# Designing a minibinder against RhaS

The target was the HTH-type transcriptional activator RhaS from Salmonella typhimurium.

Target sequence: MTVLHSVDFFPSGKAPVAIEPRLPQAAFPEHHHDFHEIVIVEHGTGIHVFNGQPYTISGGTVCFVRDHDRHLYEHTDNLCLTNVLWRSPDAFQFLAGLDQLLPQEQDGYYPSHWRVNQSVLQQVRQLVGLMERAGDGMDAPAVANREILFMQLLVLLRRSSLMEGATNNDAKLNQLMAWLEDHFAEEVCWEAVAEQFSLSLRTLHRQLKQHTGLTPQRYLNRLRLIKARHLLRHSDHSVTEIAYRCGFGDSNHFSTLFRREFNWSPRDIRQGRDAIIQ

Starting minibinder: MSKEEKELYLEFLAEKGIDEDFLNEFYEKYMSGNDEDDLTEEDLKLDPFEVYMLFQGPAIEYEFEQWLKNR

Modelled complex:
């Protein structure tokens, strides 16, 4: 298991925050690090496997990675993201209480991923830009300035995770995509789901394709296949049972689609025959 | 898609309960959308079958291939 160390990522080795753009992020093997990370996806797509759980990520995805979480990127397609890295609370001179602005584990569940709209992404870009231009000064005003900017970012992201009653189409689509993560195995009537989230069929089709490059059913099927790959590696369920658990009605059909998506059969994945990502 | 292949596809859909009335109703919902998305020239070129297929994926394509083999 690869471990990424803070000494390689933070200016002077003492700064509490660092910015690491990945333009693009290539596929990258499973790793963890001794620092915290906020992943902010600008555009493109990929699979983010987080503590063994696969997530389809795209423009607008935000993920809070703790210093013990393990994750990897694979099946990437022009995936461009920015990592905001930060150290333990004792590395900060002026900030306290940061844990109150972070996602909290409840009943063994850690809500690591959510989506933000384009307006929030724009504000994030502005804050990250300011943090990058703030330089590496270690005098009190310079340190305070960088810590204030980081706090502003945390507040912005916390508020975005709590927003309700979304009124624009971008926000409504984000809620629909989040809903699909929890209901991927159900048969989906796109007319009903569009109405549920107050989107027209035309808006749903166009906006989902704009964000992911996929039509609605193709996106859902990709999500199902990603979940199935996870189950193949982490359970003893039969290929047939996994197909049905993930919303497929025919195990032969599932196997064909799975091979088209991953270039490996379900059996190959179970046996670990897929190549280690170089 | 050839005219002949499209006619076979429509026959396949009808056997699944996706008949002309269903396709026309779905088409009307797509074309009547809300004010935020204006119809484009590209939208106006789509027929009811093509609009329906915008929302379909590999599953229906696979089922069609199997249906063809069993004719």
């Amino acid at each position: 298991m690869t471990v990424l160390h803070s000494v390689d990522f933070f200016p002077s080795g003492k700064a509490p925050v660092a910015i690491e753009p990945r333009l693009p992020q290539a596929a990258f093997p499973e790793h963890h690090h001794d620092f915290h990370e906020i992943v902010i996806v600008e555009h493109g797509t990929g699979i983010h496997v987080f503590n063994g759980q696969p997530y389809t990520i795209s423009g607008g995805t935000v993920c809070f990675v703790r210093d013990h979480d393990r994750h990897l990127y694979e099946h990437t397609d022009n995936l461009c993201l920015t990592n905001v890295l930060w150290r333990s609370p004792d590395a900060f001179q002026f900030l306290a209480g940061l844990d109150q602005l972070l996602p909290q584990e409840q009943d063994g569940y850690y809500p690591s991923h959510w989506r933000v709209n384009q307006s929030v992404l724009q504000q994030v870009r502005q804050l990250v830009g300011l943090m990058e231009r703030a330089g590496d000064g270690m005098d009190a005003p310079a340190v305070a300035n960088r810590e204030i900017l980081f706090m502003q970012l945390l507040v912005l992201l916390r508020r975005s995770s709590l927003m309700e009653g979304a009124t624009n189409n971008d926000a409504k689509l984000n809620q629909l995509m989040a809903w699909l993560e929890d209901h991927f195995a159900e048969e989906v009537c796109w007319e009903a789901v569009a109405e549920q989230f107050s989107l027209s069929l035309r808006t749903l089709h166009r906006q989902l394709k704009q964000h992911t490059g996929l039509t609605p059913q193709r996106y859902l099927n990709r999500l199902r296949l990603i979940k199935a790959r996870h189950l193949l590696r982490h359970s003893d369920h039969s290929v047939t049972e996994i197909a049905y658990r993930c919303g497929f009605g025919d195990s032969n059909h599932f196997s064909t689609l799975f091979r088209r998506e991953f270039n490996w059969s379900p059996r190959d994945i179970r046996q670990g025959r897929d190549a280690i990502i170089q | 898609m050839s005219k002949e292949e499209k006619e076979l596809y429509l026959e396949f859909l009808a056997e699944k309960g996706i008949d002309e009335d269903f396709l026309n109703e779905f088409y009307e919902k797509y074309m009547s959308g809300n004010d935020e998305d204006d119809l484009t020239e590209e939208d106006l070129k789509l027929d009811p079958f093509e609009v329906y297929m915008l929302f379909q994926g590999p599953a229906i394509e696979y089922e069609f291939e199997q249906w063809l083999k069993n004719r």

Every structure and every effect on binding here came from computer prediction, not from measurement.

## The binder's central loop and the turn at position 57

The first design combined N34S and D37E, and it was a better predicted binder than the start. In the binder's central loop, Asn34 had only grazed the target's Ser200 and Arg202, and Ser34 made no lasting contact. Glu37 kept the backbone hydrogen bond to target Arg202, but traded a hydrogen bond to Thr203 and a salt bridge with Arg206 for a hydrogen bond to Gln207. Neither substitution could be credited alone, and both entered the working design.

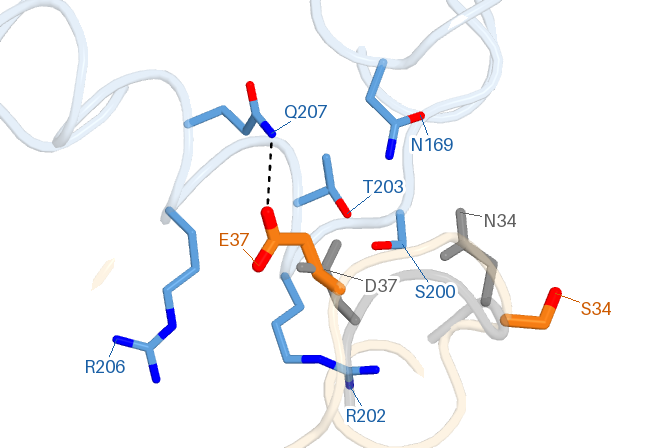
D37E and N34S, with old side chains in gray, new ones in orange, and target residues including Ser200, Arg202, Thr203, Arg206 and Gln207 in blue. In every panel, a dashed line is a polar contact in that particular model; the description keeps to bonds found in a majority of the models.

Next came G57Q, which was computed to be strongly unfavorable. The binder's Gly57 had lightly touched target Gln217, Arg218 and Asn221. Gln57 made a backbone hydrogen bond to target Thr215, while its neighbor Pro58 came away from target Leu257. Those changes did not readily explain so large a setback, and the glycine stayed.

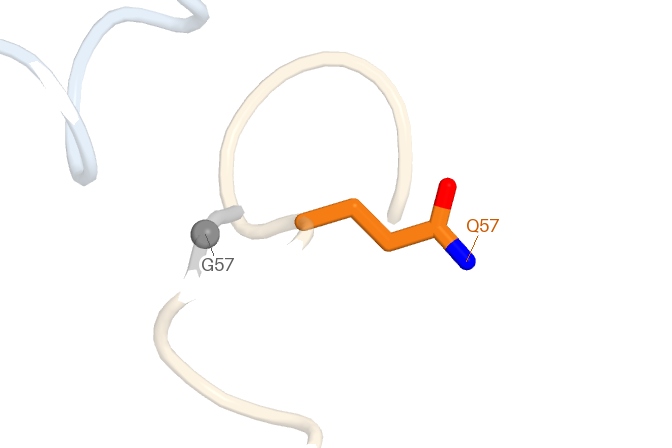
G57Q, with the old binder laid onto the new pose and no target residue near enough to draw.

Together, F22K, Y30F and T40D gave a poorer predicted binder. Lys22 lost a faint contact with target Glu191. Phe30 still lay against target Leu201 and Arg202 and added His205, and Asp40 turned a hydrogen bond with target Arg206 into a salt bridge. However, binder positions 30 and 37 both lost their backbone hydrogen bonds to Arg202, which may have outweighed the gains. None of the three was kept.

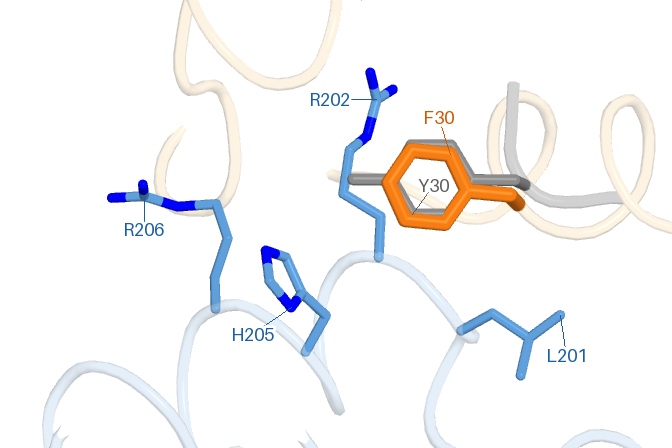
Y30F beside target Leu201, Arg202, His205 and Arg206.

The pair D35E and E42V was computed to be unfavorable. The binder's Asp35 had hydrogen-bonded to target Ser200 and Thr203, whereas Glu35 found no stable partner. Position 42 had none before or after. The shorter acid plausibly fitted those small polar residues better, although valine, a weak helix former, might also have unsettled the binder's third helix. The working design was unchanged.

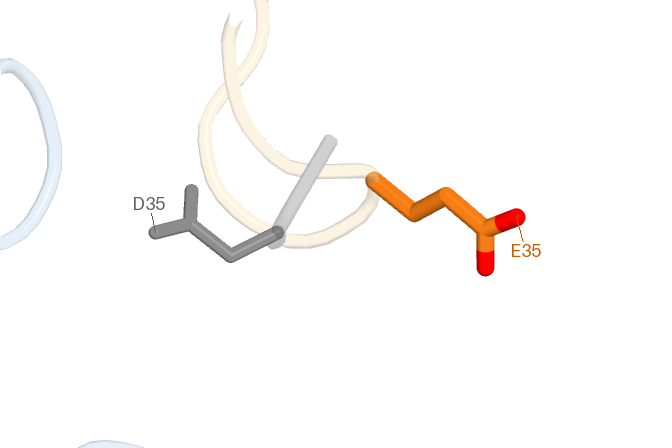
D35E, with the old binder superimposed on the new pose and no target residue within drawing range.

A design carrying L39K, D43M and Q56S was a far poorer predicted binder and was dropped. It could not be placed reliably on the target, so only the old contacts offered clues. Binder Leu39 had rested against target Arg202, Asp43 had formed a salt bridge with target Arg206, and Gln56 had skimmed the surface around target Gln217. Adding a positive charge and removing a negative one beside those arginines was a likely source of trouble.

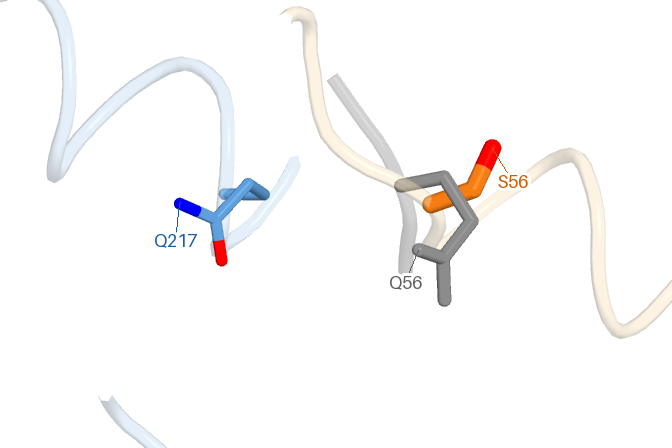
Q56S and target Gln217, with the variant laid onto the earlier design's pose.

## Around the binder's fourth and fifth helices

The single substitution A59D was computed to be favorable. In the binder's fifth helix, Ala59 had scarcely reached target His253, but Asp59 hydrogen-bonded to both His253 and Asn221. A carboxylate apparently made use of polar partners that a methyl group could not. Packing grew elsewhere, including between binder Phe55 and target Leu204, although the salt bridges from binder Lys29 to target Glu191 and binder Glu61 to target Arg218 disappeared. Asp59 joined the working design.

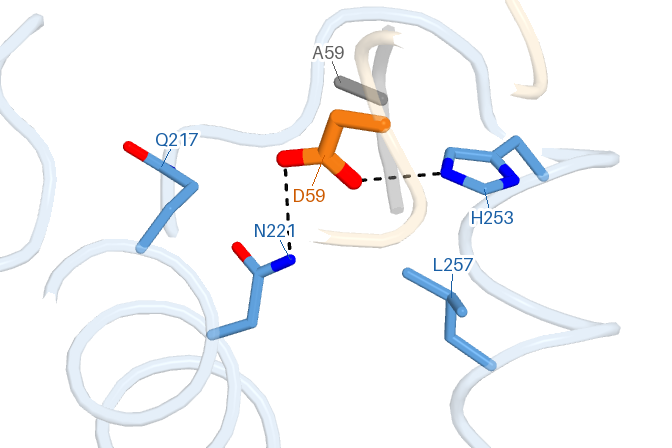
A59D among target Gln217, Asn221, His253 and Leu257.

With E50D, predicted binding was essentially unchanged. Neither acid at this position in the fourth helix made steady contact with the target, and the loss of a hydrogen bond between binder Glu36 and target Asn169 had no evident cost. Glu50 was retained.

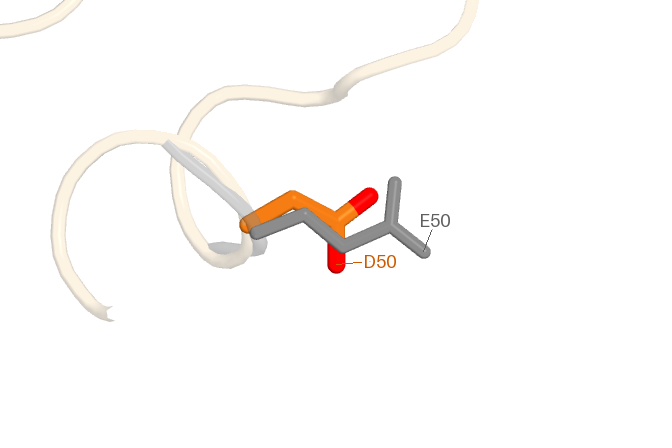
E50D, with no target residue close enough to be shown.

G33Y, Q56M and G57Q then came together, producing a better predicted binder. Tyr33 only brushed target Arg202, and the backbone hydrogen bonds to that arginine from binder positions 31 and 33 gave way to bonding from Ser32. Met56 settled against target Gln217, while Gln57 took over from position 56 in making a backbone hydrogen bond to target Thr215. Binder Asp59 lost its hydrogen bond to target His253 but gained a salt bridge with Arg218.

All three substitutions were carried forward. G57Q alone had been strongly unfavorable in an earlier background, so either its effect depended on its neighbors or the other changes more than paid for it.

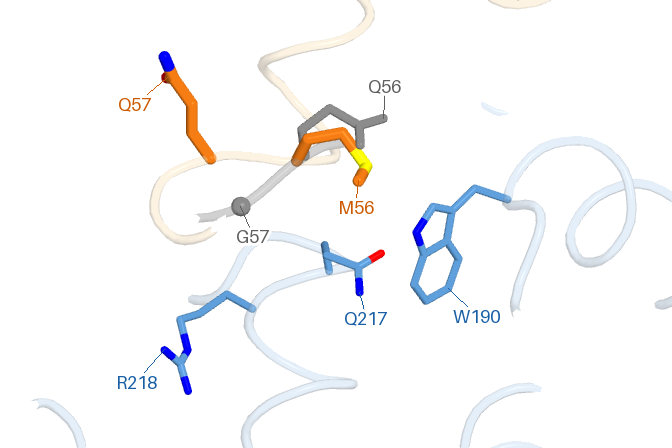
Q56M and G57Q with target Trp190, Gln217 and Arg218.

## The binder's aromatic side chains and loop position 37

Combining F26R with E37H was computed to be highly unfavorable. In the second helix, Arg26 stayed against target Leu201, as Phe26 had, and formed a salt bridge with Glu191. His37 hydrogen-bonded to target Gln207 but lacked the salt bridge with Arg206. Farther away, binder Asp59 lost its hold on target Arg218 and Leu257. The new charge pair apparently could not make up for removing both a ring and an acid, and the design was set aside.

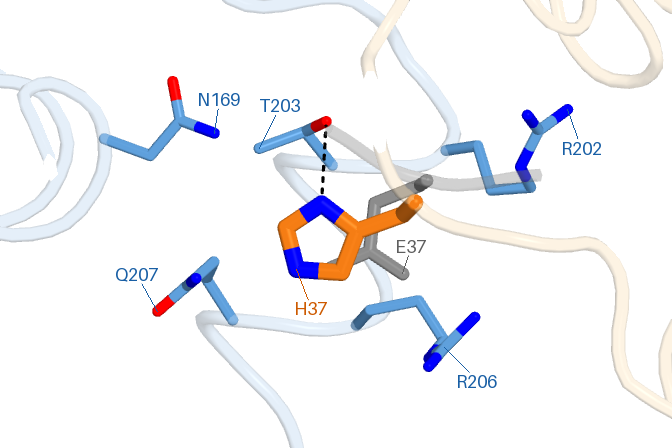
E37H with target Asn169, Arg202, Thr203, Arg206 and Gln207.

Y62F made neither a better nor a poorer predicted binder. In the fifth helix, Phe62 leaned on target Leu257 and Arg260 just as Tyr62 had, suggesting that the hydroxyl added little. The working design kept its tyrosine.

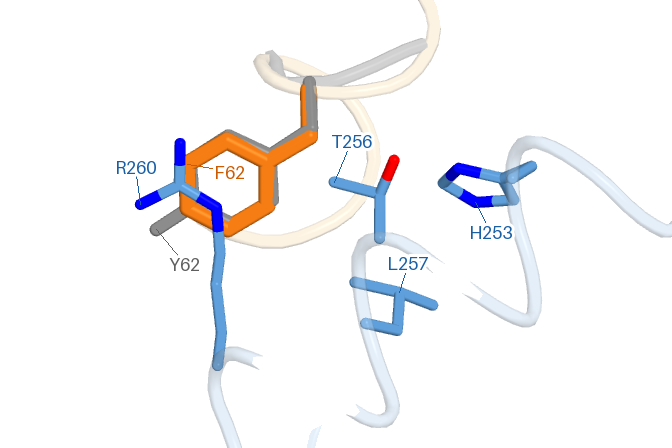
Y62F near target His253, Thr256, Leu257 and Arg260.

E37D, which restored the starting residue, was computed to be about neutral. Asp37 preserved the backbone hydrogen bond to target Arg202 and added a hydrogen bond to Thr203. It also kept the salt bridge with target Arg206, which Glu37 was making by this stage. Either acid seemed to serve here, a caution against crediting the first design's gain to the longer side chain. Glu37 remained.

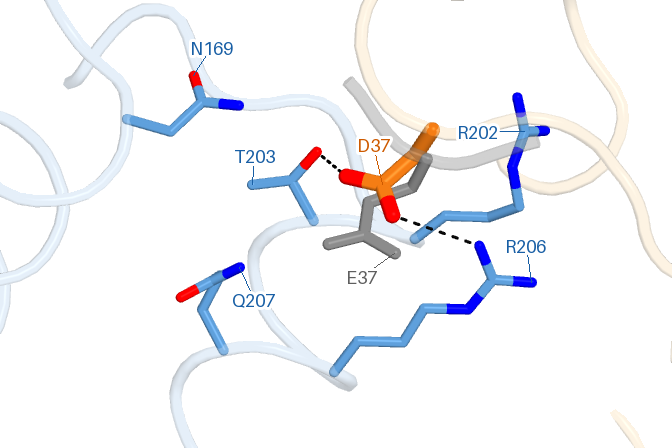
E37D alongside target Asn169, Arg202, Thr203, Arg206 and Gln207.

The design with Y30K and L54R was a much poorer predicted binder. Binder Tyr30 had covered target Leu201 and Arg202, with a backbone hydrogen bond to the latter, and Leu54 had sat against target His205. Neither new residue held any steady contact, and the binder adopted a different pose. Flexible, positively charged chains were probably poor replacements for packing groups beside an arginine-bearing target helix. Both were discarded.

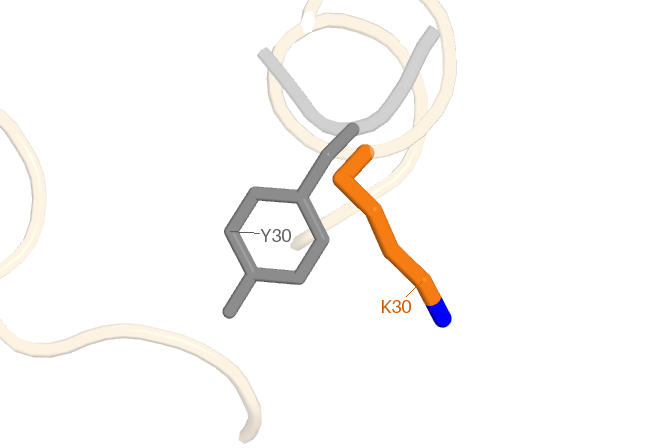
Y30K, with the old binder overlaid on the new pose and no target residue close enough to draw.

## The binder's loops and its fifth helix

On its own, Q57E was computed to be strongly unfavorable. The backbone hydrogen bond to target Thr215 survived, but contacts along the fifth helix shifted. Binder Asp59 left target Leu257, and binder Tyr62 moved from target Leu257 and Arg260 to His253 and Thr256. Because glutamate and glutamine are nearly the same size, the added charge close to Asp59 was a reasonable suspect. Gln57 stayed.

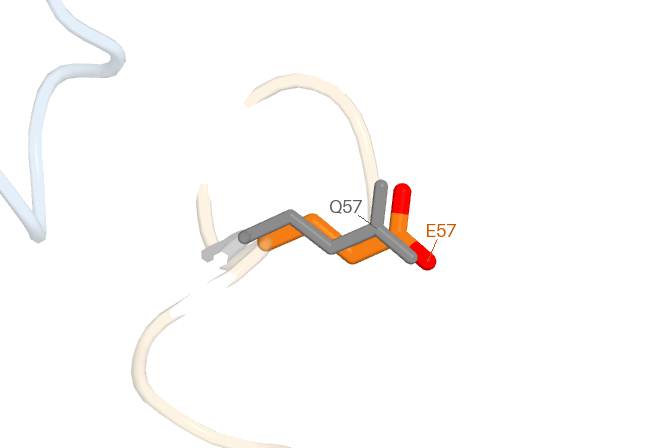
Q57E, with no target residue near enough to appear.

F22V, E36F and L39I yielded a poorer predicted binder. Val22 lost a marginal contact with target Glu191, while Phe36 lay against target Asn169 as Glu36 had. Ile39 hardly reached target Arg202, and binder Glu37 also stopped packing against it. Looser support for that arginine, or a less acidic loop, might have been responsible. None was adopted.

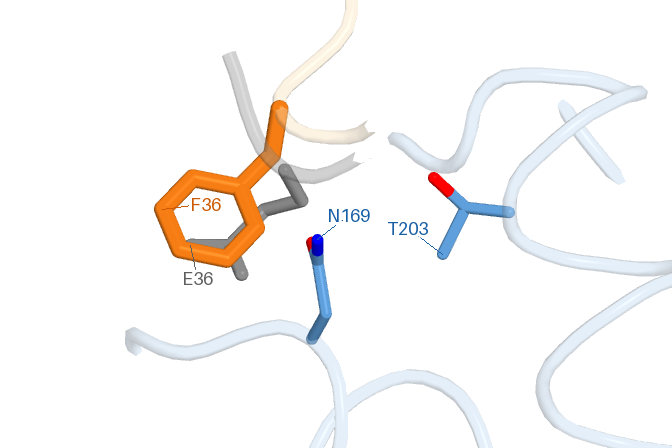
E36F with target Asn169 and Thr203.

Pairing P58Q with Y62W left predicted binding about where it was. Gln58 kept the proline's contact with target Arg218, reached Leu257 and hydrogen-bonded to Asn221. Trp62 sat against target Asn252, His253 and Thr256 instead of Leu257 and Arg260. Meanwhile, binder Gln57 lost its backbone bond to target Thr215, and Asp59 turned from target Arg218 to Gln217. Gains and losses seemed to cancel, and the working design stood.

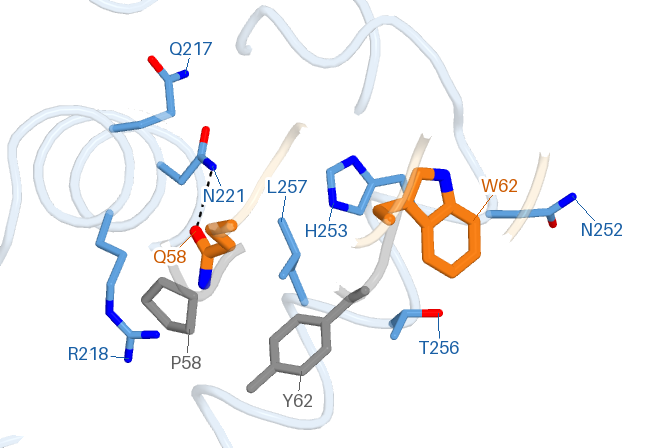
P58Q and Y62W among target residues including Arg218, Asn221, His253, Thr256 and Leu257.

E37W together with M56L was computed to be very unfavorable. Trp37 spread over target Thr203, Arg206 and Gln207 and hydrogen-bonded to Gln207, but could not form the salt bridge. Leu56 made only glancing contact with target Trp190 and Gln217. The backbone hydrogen bonds from binder Asp38 to target Arg206 and binder Gln57 to target Thr215 also vanished. Extra bulk seemingly did not replace charge and fit, and neither substitution was kept.

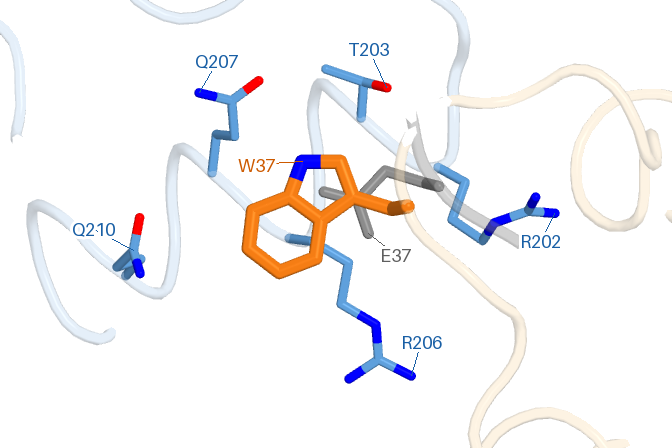
E37W with target Arg202, Thr203, Arg206, Gln207 and Gln210.

## The whole interface

The best design overall carried G33Y, N34S, D37E, Q56M, G57Q and A59D. It was a far better predicted binder than the start, and its interface was modelled with confidence.

Final sequence: MSKEEKELYLEFLAEKGIDEDFLNEFYEKYMSYSDEEDLTEEDLKLDPFEVYMLFMQPDIEYEFEQWLKNR

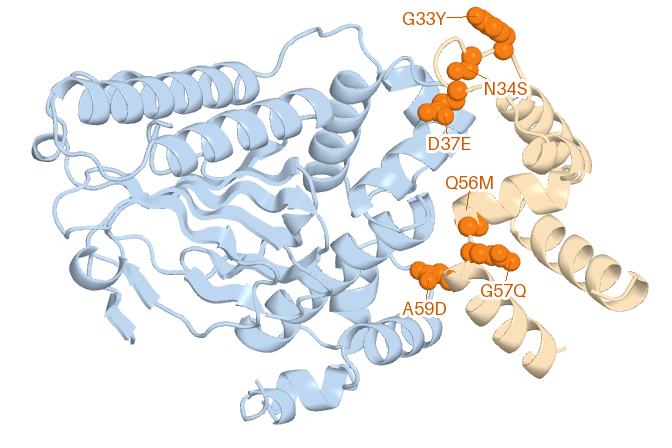
The whole final complex, with the target in pale blue, the binder in pale orange and the side chains that differ from the start as orange spheres.

So what did RhaS want from a binder? The predictions favored a core of aromatic and nonpolar side chains, with binder Phe26, Tyr30, Leu54 and Phe55 covering the target around Trp190, Leu201, His205 and Pro216. The case for Phe55 rested on contacts alone, since it was never varied. Around target Arg202 and Arg206, they favored an acidic binder segment with its backbone hydrogen bonds intact: either acid at 37, leucine at 39, and aspartate at 35 and 43.

Near target Gln217, Arg218 and Asn221, the clearest preference was for aspartate at binder position 59, the only substitution computed to be favorable on its own. Binder Met56 and Gln57 were favored as part of a group with Tyr33, and position 62 accepted each aromatic ring tried.

The predictions went against glutamate at binder position 57, and against designs that put positive charges at 26, 30, 39 or 54 or replaced the acid at 37 with a ring, although those designs all changed more than one residue. Overall, they favored preserving the nonpolar core and meeting the target's arginines with well-placed acids.